The target is a DUF6634 family protein from Rhodopseudomonas palustris, possibly a single domain of it: MHTDESVLQAAAEFDRVMAAGGPDDALLDASPSLDRWEVEPYAGHTRLSGVVYDHPYLPDGHLISTSLLIKMDRRNRWARTLSRWYRLRHPK

The starting binder is a nanobody of 113 residues: DVQLVESGGGLVQPGGSLRLSCAASESISSIDYMAWYRQGPGEQRELVAVILSGGIAGYADSVKGRFTISRDNAKNMVYLLMSNLRPEDTAVYYCNRGATEPWGQGTQVTVSS

Folding the sequences together gives this model.
């Protein structure tokens, strides 16, 4: 799915946001959210699954699996995958 | 906060090899990504390589084909194998969980002609 350039680009964006203090509410409100989420092992990697809302390409209320997980913050309820940020609602 | 200790740097001739190590003070969850950065004299710190929990890696163009990042989750270690070193690779190398505080002491790599 992702090339080496794509992985480095996602990591660089993540670094920029974290250097600025982490994703703020404006960023996360513009991001999709996952409800009933859980961490999903996949072929030796990690991703999230959950019921998605406000996704740019997927209908609300659908169970999805994300691209590979870069980092999540359970306390502040967000995740960054290779593709995008997610707000985390309730865990499964 | 997790503390990260870099080691393995040194003085090498151009074309030489080194392996850098990054030891974490606490267990890092399988979700975390880890990265190596470097800062040369008078330069800003730059991202060199990244590895996700599952082993997928990314590299800066300047090091592709010469550097290999790896991780050993059982030992809570991350490595950077550097081959075919060049003078422009001279820098202090840091590992981190992102480009945020705190940074470790780093490990100096010097490639002298």
């Amino acid at each position: 799915m992702h090339t080496d350039e794509s992985v480095l680009q996602a990591a660089a964006e993540f670094d920029r946001v974290m250097a600025a203090g982490g994703p703020d509410d404006a960023l996360l409100d513009a991001s999709p959210s996952l409800d009933r989420w859980e961490v999903e092992p996949y072929a030796g990697h990690t991703r999230l699954s959950g019921v998605v809302y406000d996704h740019p390409y997927l209908p609300d209320g659908h169970l999805i699996s994300t691209s590979l997980l870069i980092k999540m913050d359970r306390r502040n309820r967000w995740a960054r995958t290779l593709s995008r940020w997610y707000r985390l609602r309730h865990p499964k | 906060d997790v503390q990260l200790v870099e080691s393995g740097g040194g003085l090498v001739q151009p074309g030489g090899s080194l392996r850098l190590s990054c030891a974490a003070s606490e267990s890092i969850s399988s979700i975390d990504y880890m990265a190596w950065y470097r800062q040369g004299p008078g330069e800003q710190r730059e991202l060199v390589a990244v590895i996700l929990s599952g082993g997928i890696a990314g590299y800066a163009d300047s090091v592709k084909g010469r550097f290999t990042i790896s991780r050993d989750n059982a030992k809570n270690m991350v490595y950077l194998l550097m081959s075919n070193l060049r003078p422009e690779d001279t820098a202090v190398y840091y590992c981190n969980r992102g480009a945020t505080e705190p940074w470790g002491q780093g490990t100096q790599v010097t490639v002298s002609s």

Numbering runs sequentially along each chain, not by an antibody scheme. Nothing here is measured in a lab: the structures are predicted, and each effect is judged from the modelled interface.

The nanobody lies against a target helix and the neighboring strands and loops. Its L47 and V50 pack around A11 on that helix, while its Y33, Y37 and A99 hydrogen-bond to target D15. In CDR2, L52 and I56 rest on target L68. Binder D32 forms a salt bridge with target K71, and binder K64 with target E5. Each mutant is compared with the reference, the best design so far, initially this one.

## Mutant 1: I31→A

Trimming CDR1 with I31→A is predicted to be neutral. The isoleucine packs on target V39, L69 and M72, whereas alanine only grazes L69, I70 and K71. Binder V50 picks up target V7. The hydrophobic packing at position 31 appears dispensable, and the reference stays.

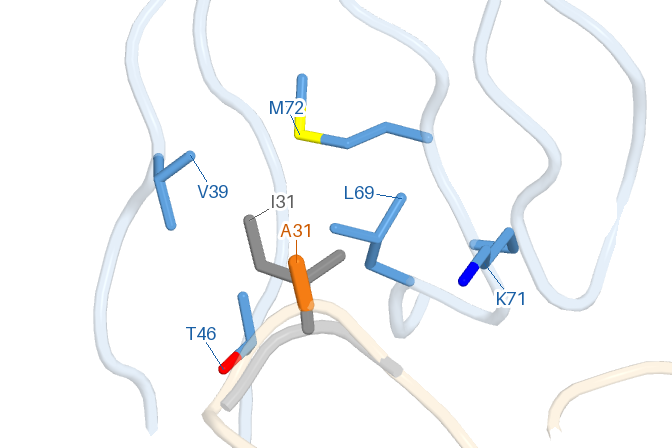
Close-up of I31→A near target V39, T46, L69, K71 and M72, with the old side chain gray, the new one orange and target residues blue. Throughout, dashed lines are the polar contacts of just the one model drawn; the text counts only contacts that most of the models share.

## Mutant 2: G54→A

With G54→A in CDR2, computed binding hardly moves. Glycine's backbone hydrogen bond to target H45 gives way to a light touch on G44 and H45. Elsewhere, binder L52 gains packing on target V7 and binder A99 loses its backbone bond to D15. The methyl group seems tolerated but brings no net benefit, so glycine remains.

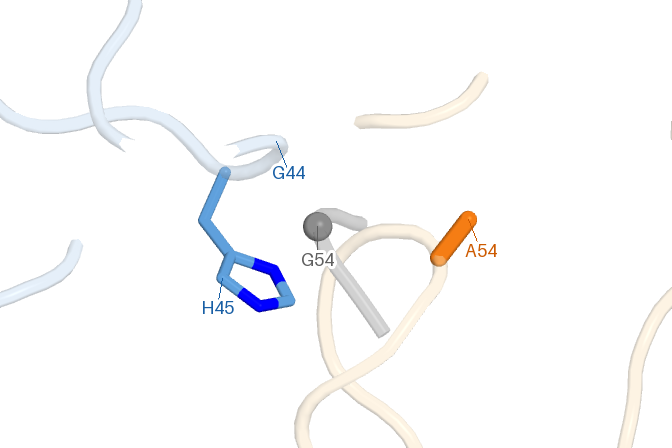
G54→A beside target G44 and H45.

## Mutant 3: I31→K

I31→K ranks about level with the reference. Lysine gives up the packing on target V39, L69 and M72 and merely brushes T46, while binder L52 gains contact with target V7. Since both a small and a long, charged side chain pass here, this CDR1 position probably contributes little. I31 stays.

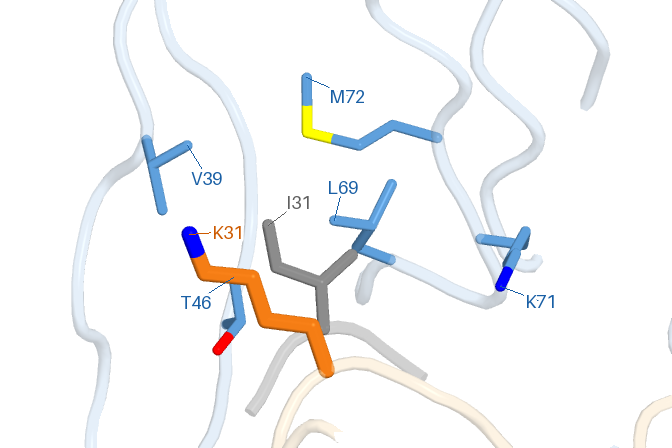
I31→K with target V39, T46, L69, K71 and M72.

## Mutant 4: R97→Y

The CDR3 swap R97→Y leaves the ranking essentially unchanged. Arginine sits near the like charge of target K71, and tyrosine removes that pairing while making little contact itself. New hydrogen bonds join binder D32 to target T46 and binder S53 to the target G44 backbone. These apparent gains do not register, and the swap is not kept.

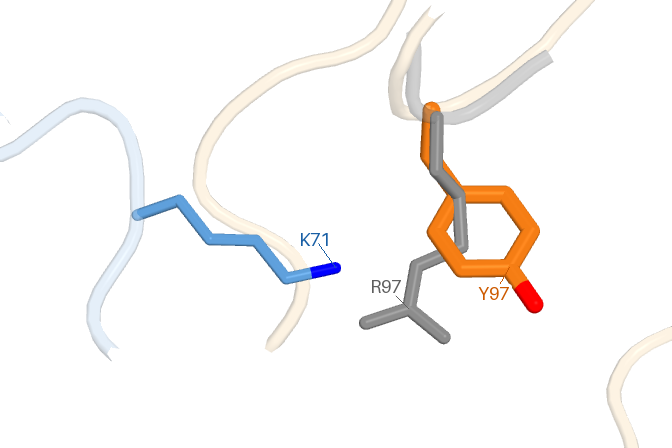
R97→Y next to target K71.

## Mutant 5: T100→S

The calculation is indifferent to T100→S in CDR3. Threonine packs on target M18; serine, a methyl group smaller, has no lasting contact. Binder A99 also loses its backbone bond to target D15. Neither interaction seems essential, and T100 is retained.

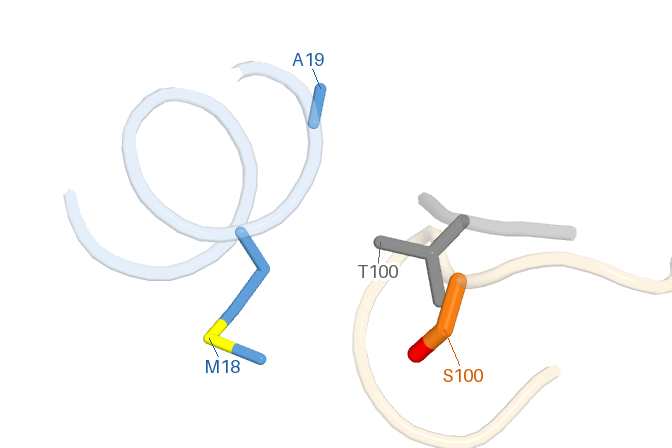
T100→S near target M18 and A19.

## Mutant 6: Y59→F

Y59→F, in CDR2, comes out neutral in the prediction. Tyrosine only skims target L8, and phenylalanine is similarly loose against D4 and L8. The hydroxyl apparently does little for the interface, and the reference is unchanged.

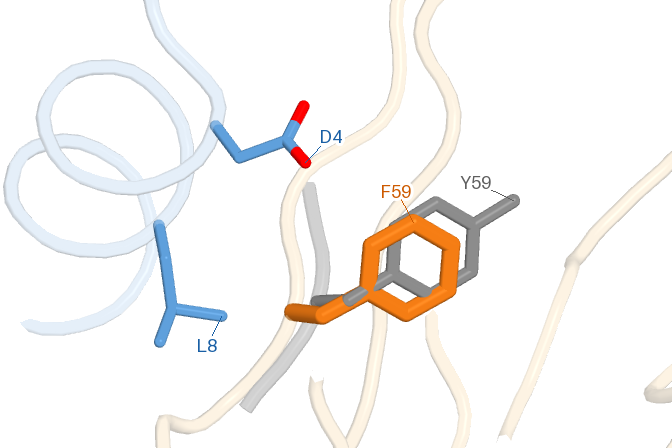
Y59→F beside target D4 and L8.

## Mutant 7: I56→D

I56→D in CDR2 ranks worse. Isoleucine packs on target H45 and L68, but the mutant cannot be placed reliably, so its contacts are unknown. A plausible cause is that a short, charged side chain, costly to strip of water, replaces one that fits a partly hydrophobic surface. The swap is dropped.

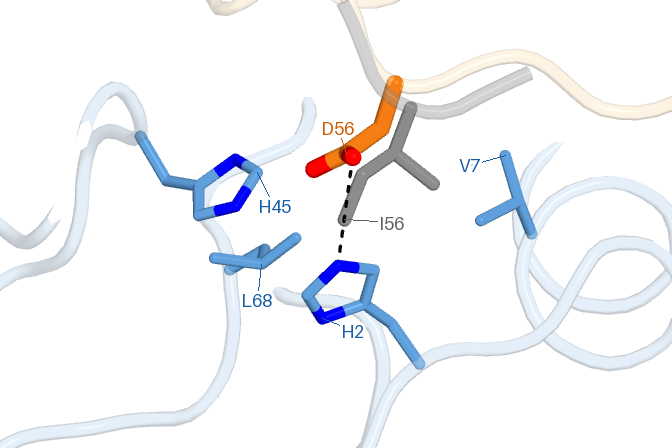
I56→D among target H2, V7, H45 and L68.

## Mutant 8: Y59→H

Computed binding goes up with Y59→H. Where tyrosine has only glancing contact with target L8, histidine hydrogen-bonds to target D4 through both side chain and backbone. Binder D61 also no longer sits close to the like-charged target E5. Given that phenylalanine makes no difference, the gain likely comes from a compact polar ring suited to the acidic start of the helix. This mutant becomes the reference.

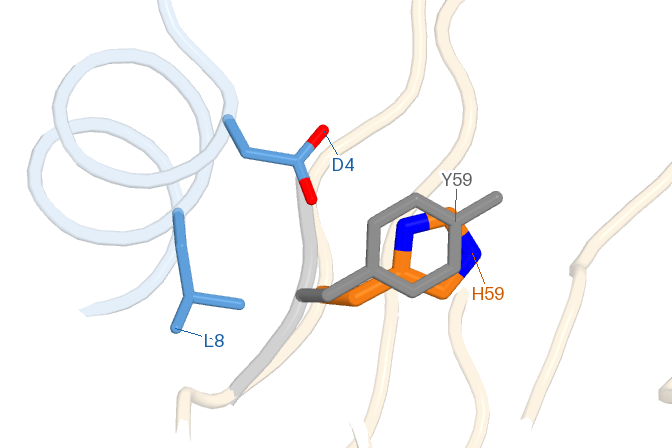
Y59→H with target D4 and L8.

## Mutant 9: D32→N

D32→N in CDR1 is strongly favored by the calculation. In the current reference, aspartate has no salt bridge and lies loosely by target I70, K71 and M72; asparagine is just as loose by T46, L69 and I70. Binder Y33 gains a hydrogen bond to the target A11 backbone, and binder A99 loses its backbone bond to D15.

These contacts do not explain so large an effect. Possibly a neutral amide is easier to accommodate than an unpaired charge. The new reference carries H59 and N32.

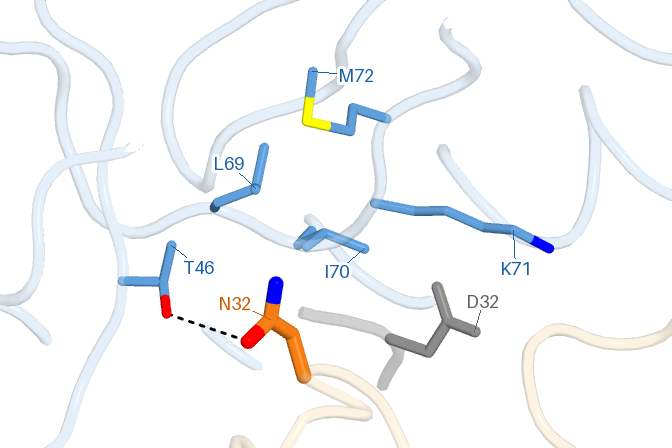
D32→N near target T46, L69, I70, K71 and M72.

## Mutant 10: L52→R

L52→R in CDR2 is expected to give a much weaker binder. Leucine packs on target L68 and L82, and with arginine the model finds no dependable arrangement of the complex. A long, charged side chain probably cannot settle into this hydrophobic patch. L52 stays.

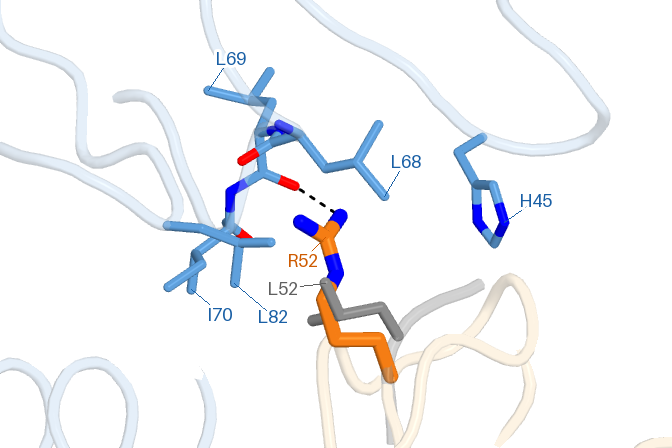
L52→R with target H45, L68, L69, I70 and L82.

## Mutant 11: L52→I

The isomeric swap L52→I is predicted to be deleterious. Isoleucine keeps target L82 but loses L68. Binder L47 also comes off target A12, and the backbone bond between binder G54 and target G44 disappears. Isoleucine branches closer to the backbone than leucine, which suggests that shape matters here as well as hydrophobicity. The reference holds.

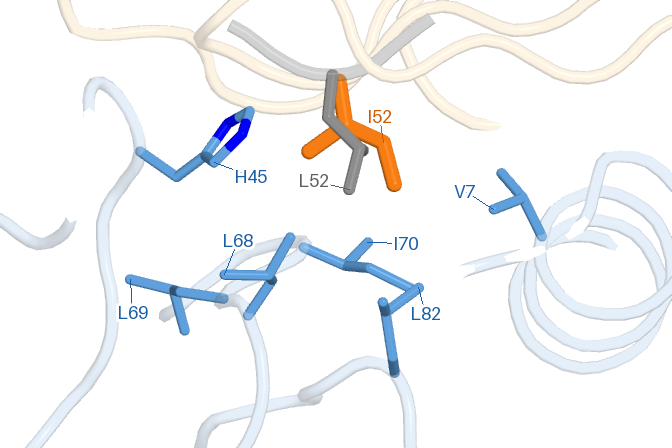
L52→I among target V7, H45, L68, L69, I70 and L82.

## Mutant 12: L52→Q

Computed binding drops sharply with L52→Q. No trustworthy pose emerges to compare with leucine's packing on target L68 and L82. Glutamine is uncharged, so charge is unlikely to be the whole problem with arginine; both lack leucine's branched, nonpolar tip. The swap is discarded.

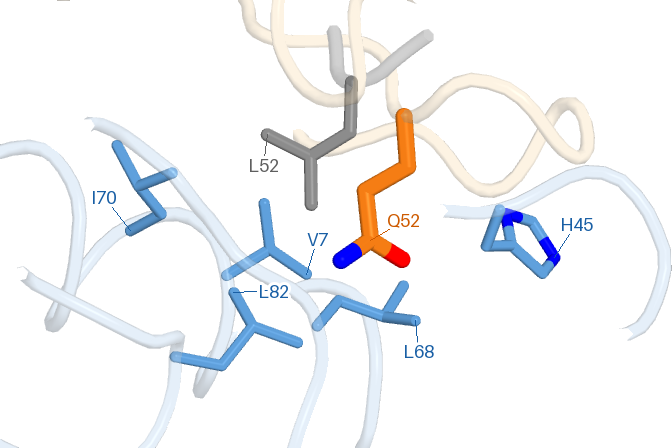
L52→Q with target V7, H45, L68, I70 and L82.

## Mutant 13: A57→T

A57→T in CDR2 ranks neither better nor worse. Both residues make only faint contact with target D4 and V7. Binder I56 gains packing on V7, while binder G54 loses its backbone bond to target G44. Position 57 seems peripheral, and alanine is kept.

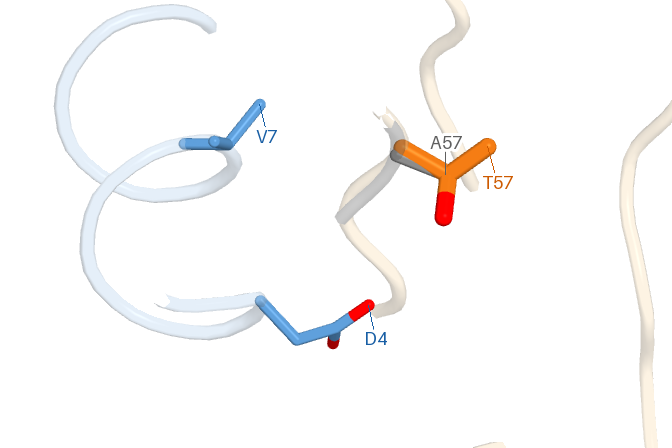
A57→T beside target D4 and V7.

## Mutant 14: I56→W

The calculation disfavors I56→W. In this reference, isoleucine packs on target H2 and H45; tryptophan keeps H2 but trades H45 for L68. Binder G54 loses its backbone bond to H45, although binder N32 gains packing and a hydrogen bond at target L69, and binder L52 reaches target V7.

The large ring may disturb how CDR2 sits against H45. Together with aspartate, this points to a medium-sized hydrophobic residue, and I56 remains.

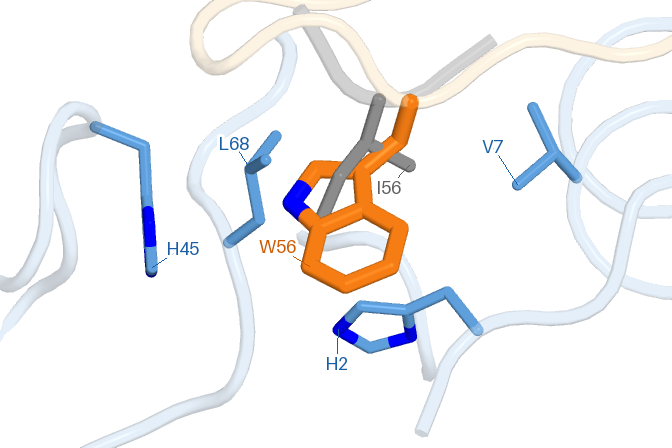
I56→W among target H2, V7, H45 and L68.

## Mutant 15: H59→I

H59→I is expected to be a weaker binder than the reference. Isoleucine preserves the backbone hydrogen bond to target D4 but loses histidine's side-chain bond and packing there. Binder L47 also loses target A12. This supports the idea that the histidine side chain itself matters, and it is retained.

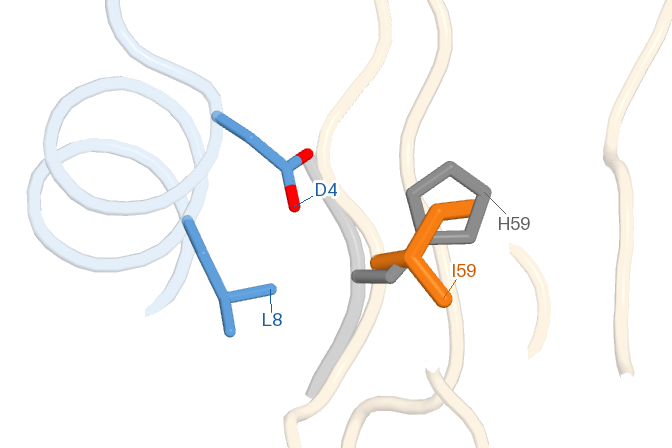
H59→I next to target D4 and L8.

## Mutant 16: G58→Y

G58→Y in CDR2 ranks far worse. Glycine lies in light contact with target D4, V7 and L8, and tyrosine packs on them all. However, binder L47 loses target A12, V50 loses target A11, and Y33 loses its bond to the A11 backbone. The ring probably acts as a wedge, making local contacts while lifting the nanobody from the middle of the helix. G58 stays.

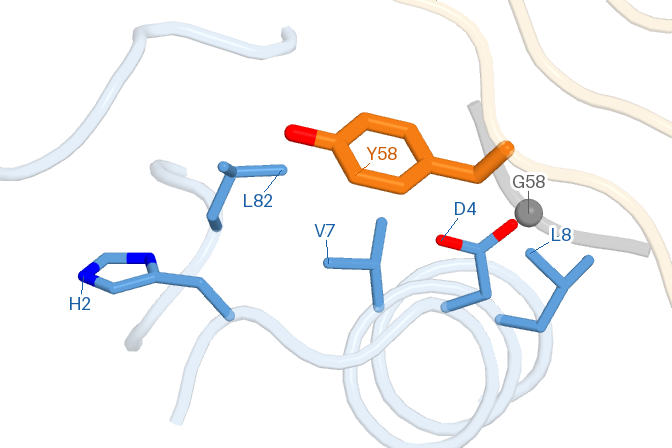
G58→Y with target H2, D4, V7, L8 and L82.

## Mutant 17: A99→R

A99→R in CDR3 is predicted to be beneficial. Alanine only packs on target D15, whereas arginine forms a salt bridge with it and also packs on M18 and A19. Binder R97 and T100 gain hydrogen bonds to target K71, and S53 to the target G44 backbone. In exchange, binder Y33 loses its bonds to target A11 and D15, and Y37 its packing on D15.

Arginine likely suits this end of the helix because its charge pairs with the acid while its long stem covers nonpolar neighbors. R99 joins N32 and H59 in the reference.

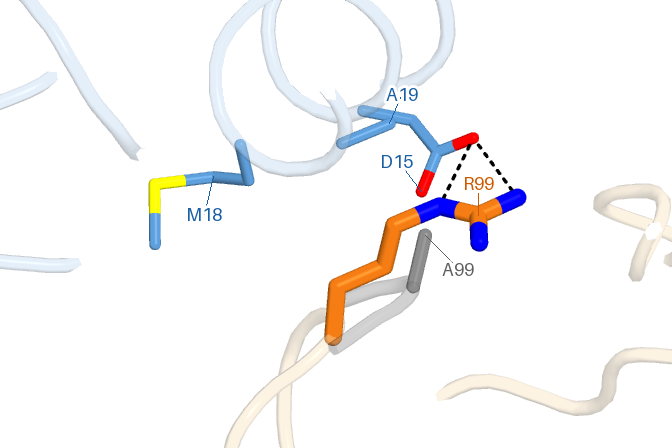
A99→R against target D15, M18 and A19.

## Mutant 18: L52→Y

With L52→Y, computed binding falls steeply. Tyrosine keeps leucine's current partners, target L68, I70 and L82, and adds packing on V7 and a hydrogen bond to its backbone. Binder Y33 regains its bond to target D15, and L47 packs on target L8. Yet binder S53, G54 and H59 lose backbone-mediated bonds to target G44, H45 and D4, respectively. The larger ring seems to fit only by displacing the rest of CDR2, so leucine is kept.

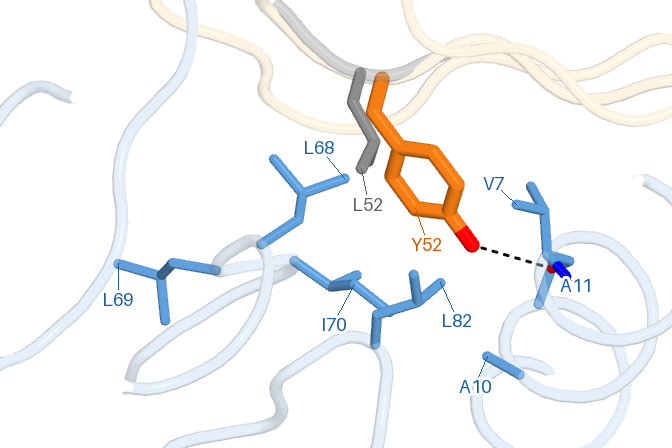
L52→Y among target V7, A10, A11, L68, L69, I70 and L82.

## The final design

The best design is mutant 17, carrying D32→N, Y59→H and A99→R: DVQLVESGGGLVQPGGSLRLSCAASESISSINYMAWYRQGPGEQRELVAVILSGGIAGHADSVKGRFTISRDNAKNMVYLLMSNLRPEDTAVYYCNRGRTEPWGQGTQVTVSS

It ranks far better than the start, and its interface is predicted with confidence. In this model, binder N32 hydrogen-bonds to the backbone of target L69 and I70, and binder K64 pairs with target D4.

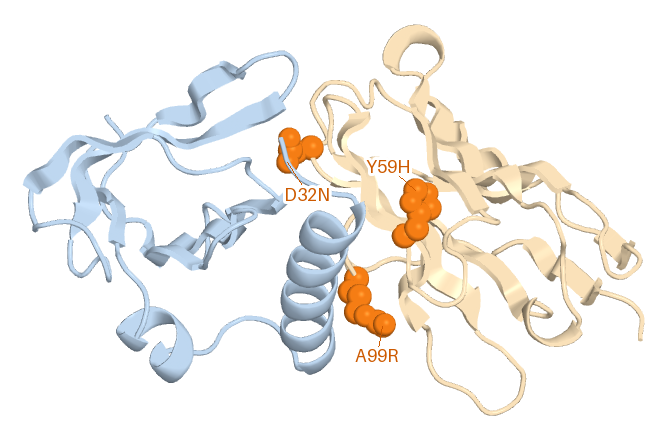
The whole final complex, with the target pale blue, the binder pale orange and side chains that differ from the start as orange spheres.

## What this target wants

The predictions favor a closely fitted hydrophobic center. Leucine at binder position 52 covers target L68, I70 and L82, and outranks charged, polar, aromatic and even isomeric replacements. Isoleucine at 56, against target H2 and H45, is preferred to aspartate or tryptophan. Binder Y33, L47 and V50 pack around target A11, though they are not themselves varied.

Around that center, the predictions favor polar partners for the helix's acids: histidine at binder 59 for target D4, and arginine at binder 99 for target D15. At binder 32 they favor neutral asparagine over aspartate, beside the backbone of target L69 and I70. The swaps tried at binder 31, 54, 57, 97 and 100 make little computed difference.

The calculation argues against charge or polarity at binder 52, an acid at 56, and large rings at 52, 56 or 58, where glycine likely leaves room for the helix. Added local contacts are not favored when they cost the packing on that helix or the hydrogen bonds that seat CDR2.